We start with a small helical binder laid against a TIR domain-containing protein from a Candidatus Aminicenantes bacterium. Its second helix runs along a largely hydrophobic surface, with the first and third helices flanking it. All the structures are models, so every effect on binding is a prediction rather than a measurement.

The target: MPPPESPIESKDAIRQIFISYSHKDKKFVNRLTIDLENAGMNVWVDEKKIKVGDSIPQKVEEGISGCDFFCLVISRHSVNSKWVEREYRTALNMQLSPGTTPKILPLLIEGVELPLLLREIKYADFSRDYKSGFNDLLNAIKKQ

The starting binder: HRRELRRAFRRLEELDDRAEEALDRYERRAAEGADEDIVDEDYFQVIFELVLAFSLMRYLARDFGASRDPEFRRADRRLRARLRRLRRR

Predicted starting complex, target first:
Amino acid sequence: MPPPESPIESKDAIRQIFISYSHKDKKFVNRLTIDLENAGMNVWVDEKKIKVGDSIPQKVEEGISGCDFFCLVISRHSVNSKWVEREYRTALNMQLSPGTTPKILPLLIEGVELPLLLREIKYADFSRDYKSGFNDLLNAIKKQ
Amino acid sequence: HRRELRRAFRRLEELDDRAEEALDRYERRAAEGADEDIVDEDYFQVIFELVLAFSLMRYLARDFGASRDPEFRRADRRLRARLRRLRRR
Repeated sequence: MPPPESPIESKDAIRQIFISYSHKDKKFVNRLTIDLENAGMNVWVDEKKIKVGDSIPQKVEEGISGCDFFCLVISRHSVNSKWVEREYRTALNMQLSPGTTPKILPLLIEGVELPLLLREIKYADFSRDYKSGFNDLLNAIKKQ
Repeated sequence: HRRELRRAFRRLEELDDRAEEALDRYERRAAEGADEDIVDEDYFQVIFELVLAFSLMRYLARDFGASRDPEFRRADRRLRARLRRLRRR
């Protein structure tokens, strides 16, 4: 197993991951949240953090104010090309320096067609195999 | 550098306005009993605008040392108040 690219960066900063999803995909998100937290990340979802016995208002504010990655779960329940395209275009129009904008990561969990704009960014493909998708996601997080 | 700082504050104001509009829409449609998928999208749009705004705040603090600037402090208070308002629903 190769070592992490930069152990100091990986271990010094707890990555803050926000997951946007349809409530109909909650089962996938629950699994993903557990796996990401086991990988050393803080995960923020919907109305509350996963009930692991420690959800403090300060930590929720930290998750949003310090968000490193904004994950968009794409399924037949959540693929709304107008919403996703508009918000991604907004982020581009804000013209932020590298490292000042959270990385937007599409997570494809079903075989649906991604909007054209999202096809041009690297996405994690869970639609064939969950573990392969999770590895895609970890690689995208680690490269940043 | 002064031009860059002013541009960043203008963008922060734009993001703050967008967050307020998104929050107002979310609250209105939630109160009207709109479809759960619509309300979920509205909620995540608020989160997204706040995430962008706080990312810009980090840029201002890190690259310009602006965290003591009164404009920065006002924006921080407003954005955190919007976050608290969102979480009460």

The binder's F44, I47, F48, V51 and L52 form the middle of the interface, against target residues including F18, I64, F70, W83 and A91. Its first helix reaches the target's T90 and M94, and its third reaches P57, V60 and E61.

Round one makes three substitutions in the binder: F44V, V51L and R62Y. F44 lies against the target's F18, S20, Y21, D46 and W83, V51 meets its I64, C67, F70 and P102, and R62 grazes a target loop. The combination is predicted to be severely damaging, and no reliable complex emerges. Valine may leave a gap or leucine may crowd its neighbours, but we cannot separate the effects.

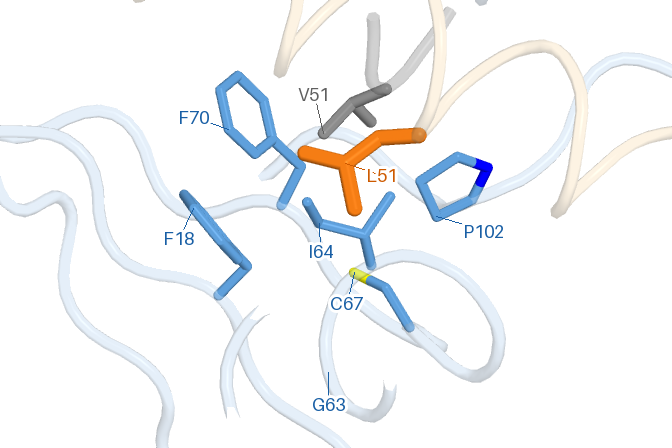
V51L near the target's I64, C67, F70 and P102, with the old side chain gray, the new one orange and target residues blue. Here and below, any dashes link polar atoms that lie close in one sampled model; the text goes by what most predictions agree on, which may be fewer bonds.

Round two tries Y43N, Q45L and Y59Q. Y43 rests on the target's D46, Q45 touches its W83 and hydrogen-bonds to E87, and Y59 leans on its S97 and T100. These are predicted to be tolerated, and without a gain we keep the starting design. Asparagine hydrogen-bonds to D46, leucine packs against W83 and E87, and glutamine retains T100, so the new contacts may simply offset the lost ones.

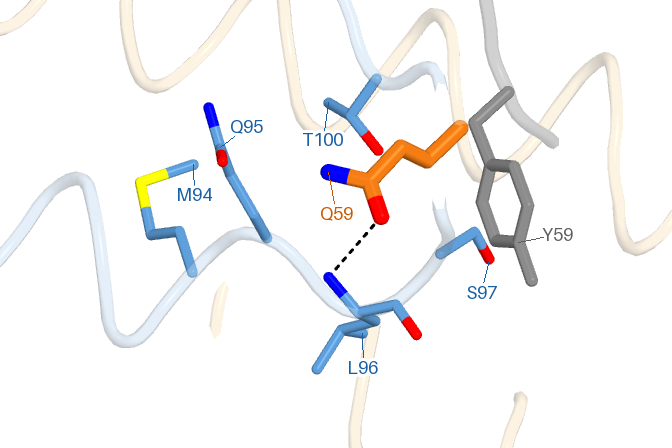
Y59Q beside the target's L96, S97 and T100.

Next come F48M, Y59H and R62T. F48 nestles among the target's F70, E87 and I104, while Y59 and R62 lie by its S97–T100 loop. The prediction is heavily damaging, with no dependable placement of the binder. Losing the central aromatic ring is a plausible cause, though it is never tested alone.

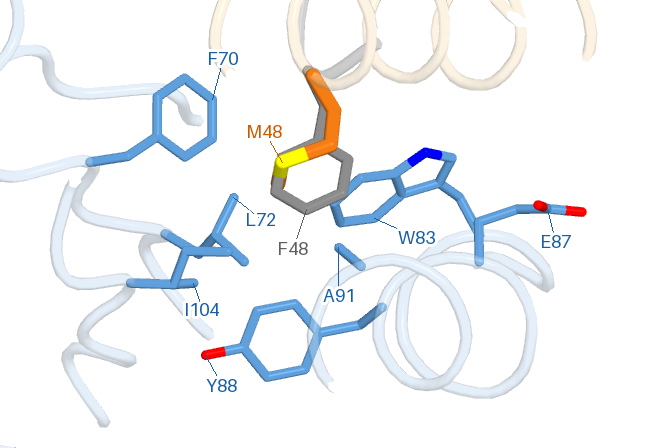
F48M among the target's F70, E87 and I104.

Round four brings E36Q, E49D and R62Q. E36 hydrogen-bonds to the target's H23, E49 sits near its similarly charged E87, and R62 skims its P98 and G99. The set is predicted to be neutral and is not kept. Glutamine at 36 still touches H23 without the hydrogen bond, aspartate preserves the like-charge pairing, and position 62 remains peripheral.

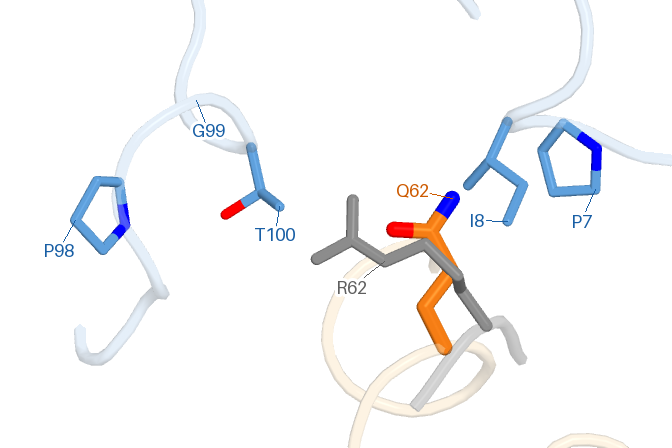
R62Q near the target's I8, P98 and G99.

Now consider R18L, L52K and R62D. R18 hydrogen-bonds to the target's T90, L52 fits against its A91 and P102, and R62 has little contact. This is predicted to be very damaging, leaving the binder's position uncertain. Putting a charged lysine on nonpolar surface could be costly, as could losing the arginine's hydrogen bond.

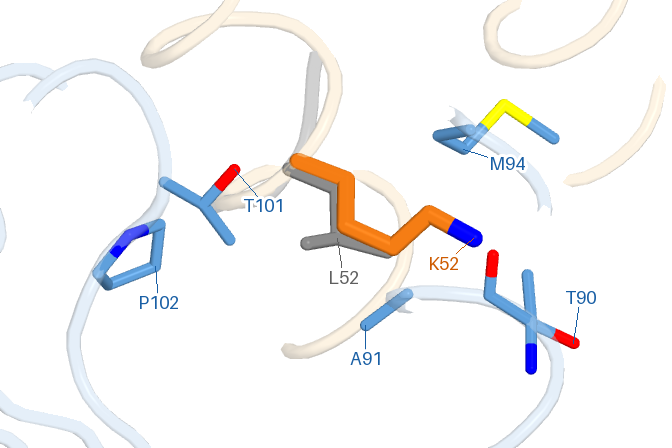
L52K, laid onto the earlier design's pose, near the target's A91 and P102.

Round six changes only F54, which covers the target's I64 and S65. F54Y is predicted to be tolerated, with no advantage to carry forward. Tyrosine covers the same residues, suggesting that the ring does the work and there is room for a hydroxyl.

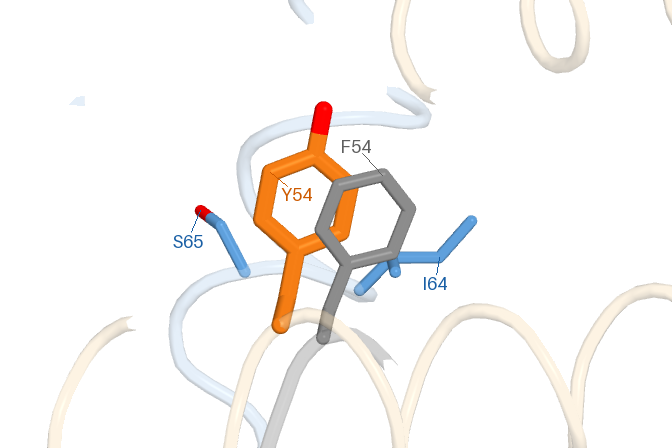
F54Y against the target's I64 and S65.

In round seven we have R11Q, Y43H and F44Y. R11 hydrogen-bonds to the backbone of the target's M94, Y43 touches its D46, and F44 sits between its F18 and W83. Together they are predicted to be damaging. Histidine bonds to D46 and tyrosine to the backbone of the target's Y21 and S22, but position 44 leaves F18, and the M94 bond disappears. The new hydrogen bonds apparently do not repay the losses.

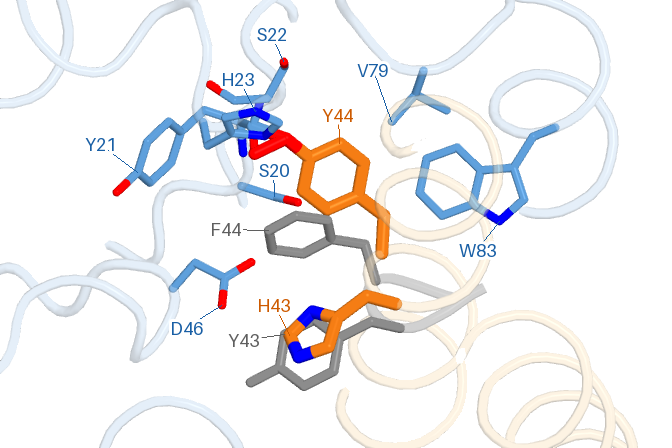
F44Y and Y43H near the target's Y21, S22, D46 and W83.

Round eight turns to the third helix with R84Y, where the arginine only brushes the target's E61. The predicted effect is neutral, so the starting design stays. Tyrosine finds no lasting contact, and there was probably little to lose.

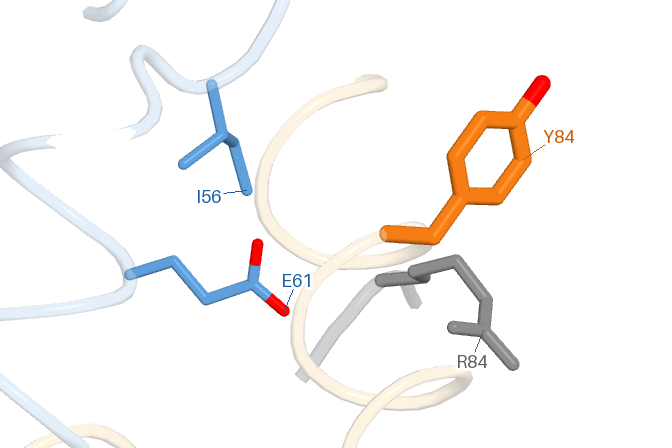
R84Y near the target's I56 and E61.

Round nine tests L56P, replacing a second-helix leucine that lies against the target's L96. This is predicted to be advantageous, and it becomes the best design so far. Proline hardly reaches L96, but the binder shifts. Its R11 now meets L96, its Q45 hydrogen-bonds to the target's W83, and its S55 bonds to the backbone of the target's T101, while some other contacts fade. Proline usually disturbs a helix, so the benefit may come from reseating the binder.

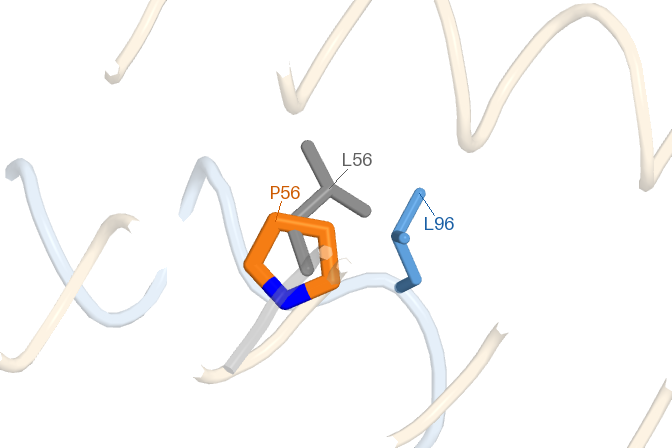
L56P beside the target's L96.

On that background, round ten combines F44M, Q45L and V51A. F44 now touches the target's S20 and V79, Q45 bonds to its W83 and E87, and V51 meets its I64 and F70. The trio is predicted to be advantageous, and we carry it forward. Methionine reaches the target's Y21, S22 and S78, leucine lies on W83 and E87, and alanine keeps F70. A flexible chain at 44 and a smaller one at 51 may let the helix settle better. Q45L also appeared in a neutral set, and none of these earns individual credit.

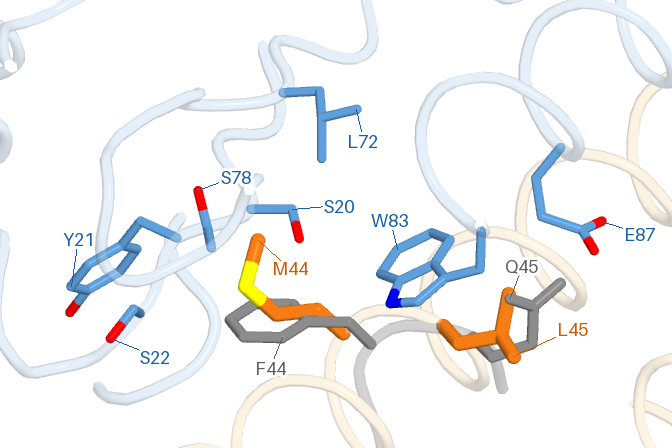
F44M and Q45L near the target's Y21, S22, S78, W83 and E87.

Round eleven adds E41A, S55G and R87L. E41 touches the target's W83, S55 bonds to its T101 backbone, and R87 pairs with its D46 while touching V60. The predicted result is advantageous, giving a new best design so far. Alanine and glycine make almost no contact, while leucine trades the salt bridge for the target's P57 and V60, a natural nonpolar match. The binder's R11 and R18 also gain bonds to the target backbone at M94 and E87, so the benefit may be spread across the interface.

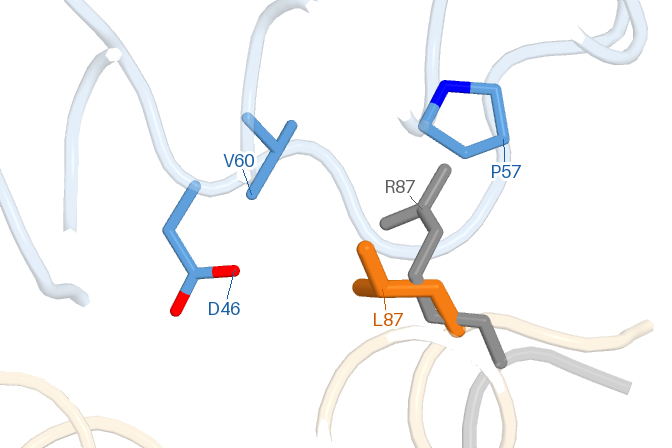
R87L near the target's D46, P57 and V60.

Round twelve asks about Y43F. The tyrosine lies along the target's D46 and K48 and hydrogen-bonds to D46. Removing its hydroxyl is predicted to be tolerated, though the change is not adopted. Phenylalanine keeps the packing, so that hydrogen bond seems dispensable.

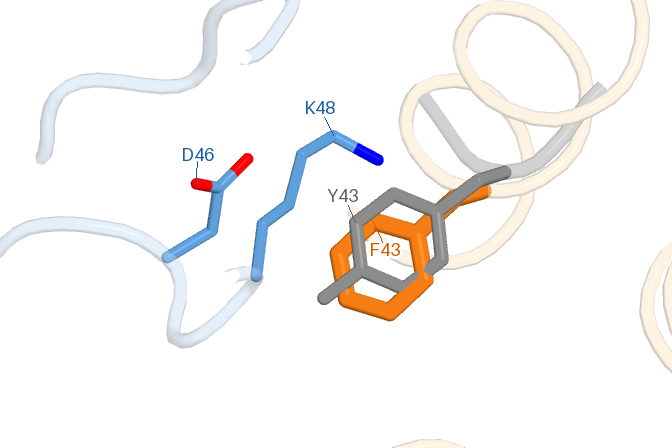
Y43F beside the target's D46 and K48.

Then come R25K, Y26E and D40N. R25 just reaches the target's W83, Y26 has no regular partner, and D40 hydrogen-bonds to its S22 and H23. These are predicted to be neutral and are set aside. None of the new residues holds a contact, and the binder's E36 loses its salt bridge to the target's K24. This polar edge probably contributes little, perhaps because water competes for it.

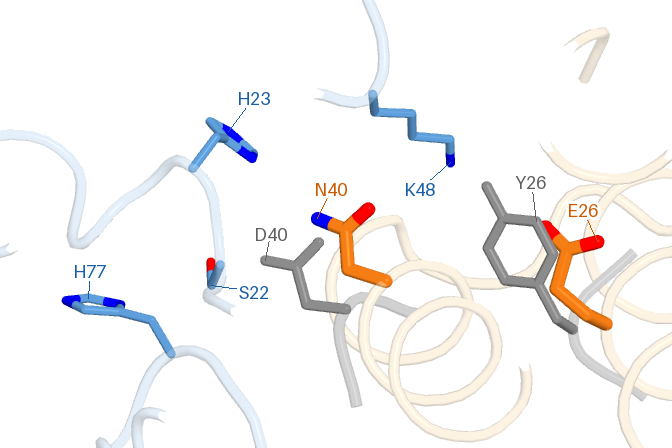
D40N and Y26E, with the target's S22, H23, K48 and H77.

Round fourteen uses R18E, Y26S and L52S. R18 now forms a salt bridge with the target's E87 and stretches across its T90, A91 and M94. Y26 is free of the target, and L52 contacts its A91, Q95 and I104. The set is predicted to be strongly damaging, with no trustworthy docked structure. Glutamate could repel E87, and serine at 52 would give up hydrophobic packing.

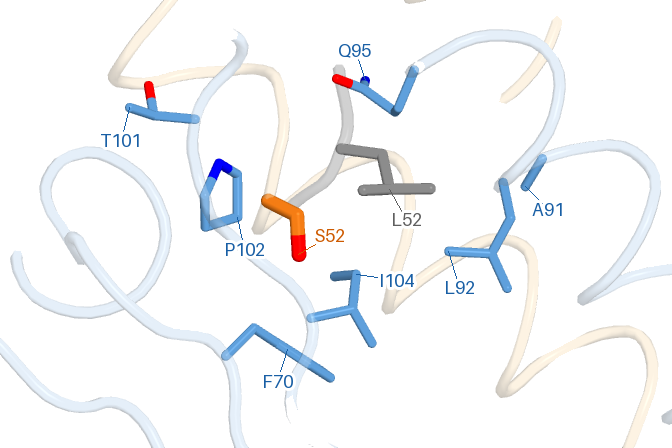
L52S, laid onto the earlier design's pose, near the target's A91, Q95 and I104.

Round fifteen applies L45M, I47F and A51E. L45 rests on the target's W83, E87 and Y88, I47 on its F18, D46, I64 and F70, and A51 on F70. Here the prediction is severely damaging, and the models offer no convincing arrangement. A bulky ring at 47 may not fit, and glutamate at 51 would press a charge against an aromatic surface.

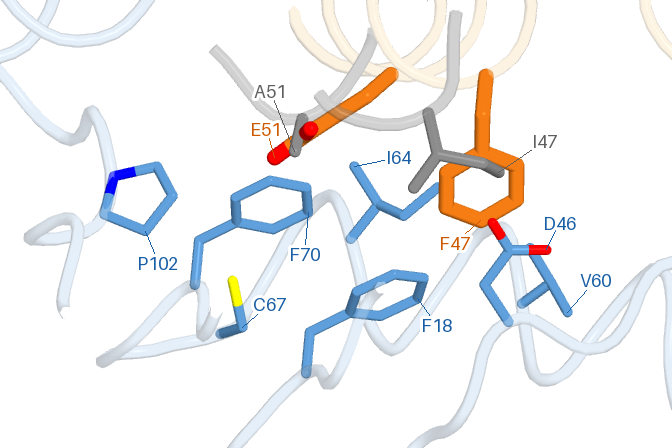
I47F and A51E near the target's F18, I64 and F70.

Round sixteen takes E14G, R18L and E36D. E14 touches the target's M94, R18 grips its E87, and E36 engages its H23 and K24. The combination is predicted to be highly damaging. The binder shifts, glycine and aspartate lose contact, and leucine merely grazes the target's R86. Losing the arginine may unseat the first helix, although glycine could also weaken that helix.

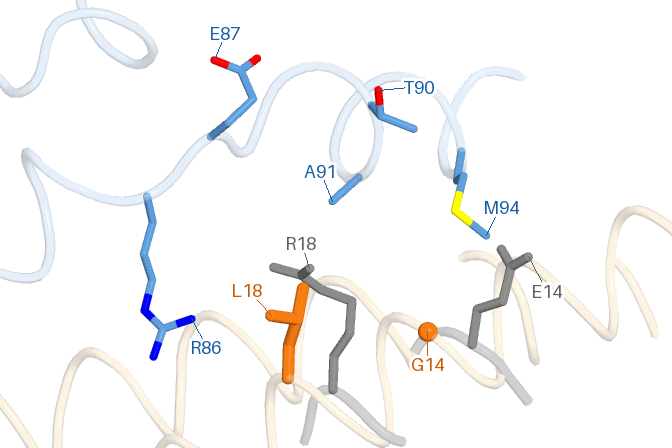
R18L and E14G, with the target's R86, E87, T90 and M94.

Round seventeen tries F54D, at the ring covering the target's I64 and S65. On its own, it is predicted to be very damaging. Aspartate keeps S65 but loses I64. Since tyrosine was accepted here, the likely requirement is a broad ring over that hydrophobic side chain.

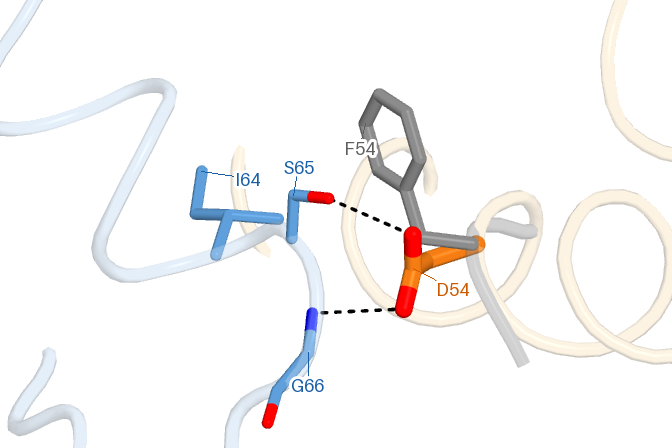
F54D beside the target's I64, S65 and G66.

Round eighteen joins R18E, I47L and A51G. R18 pairs with the target's E87, while I47 and A51 both contact its F70. The predicted outcome is severely damaging. The binder adopts a different pose, with glutamate out of contact and leucine against the target's Y88, R89 and L92. Charge reversal and altered core packing may both undermine the earlier fit.

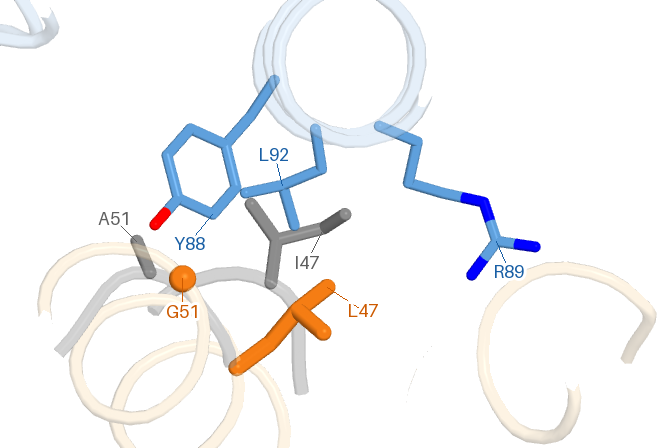
I47L and A51G near the target's Y88, R89 and L92, with the old binder laid onto the new pose.

The best design overall is therefore the one from round eleven, carrying E41A, F44M, Q45L, V51A, S55G, L56P and R87L. It is predicted to be far better than the start, with a confidently modelled interface.

Its sequence: HRRELRRAFRRLEELDDRAEEALDRYERRAAEGADEDIVDADYMLVIFELALAFGPMRYLARDFGASRDPEFRRADRRLRARLRRLLRR

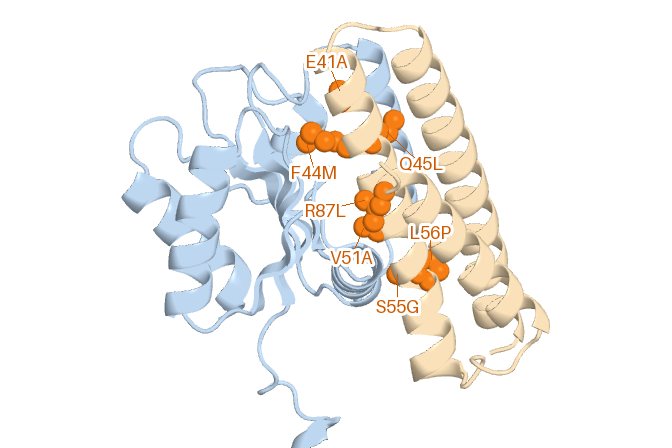
The final complex, with the target pale blue, the binder pale orange and the side chains that differ from the start as orange spheres.

So what does this target want? The predictions favor a nonpolar second-helix face over the target's F18, I64, F70, W83 and A91. On the binder, that means flexible methionine at 44, leucine at 45 and 52, isoleucine at 47, phenylalanine at 48 and small alanine at 51, though these choices were tested only in groups. The clearest single-substitution evidence supports an aromatic ring at 54 and proline at 56.

On the flanks, the predictions favor the binder's R18 facing the target's E87, and its L87 on the target's P57 and V60. Every set that replaced R18 fared badly, although other residues always changed with it. The hydrogen bonds from binder positions 36, 40 and 43 look less essential. The changes to avoid are charged or small polar residues at 52 and 54, and added bulk or charge at 47 and 51.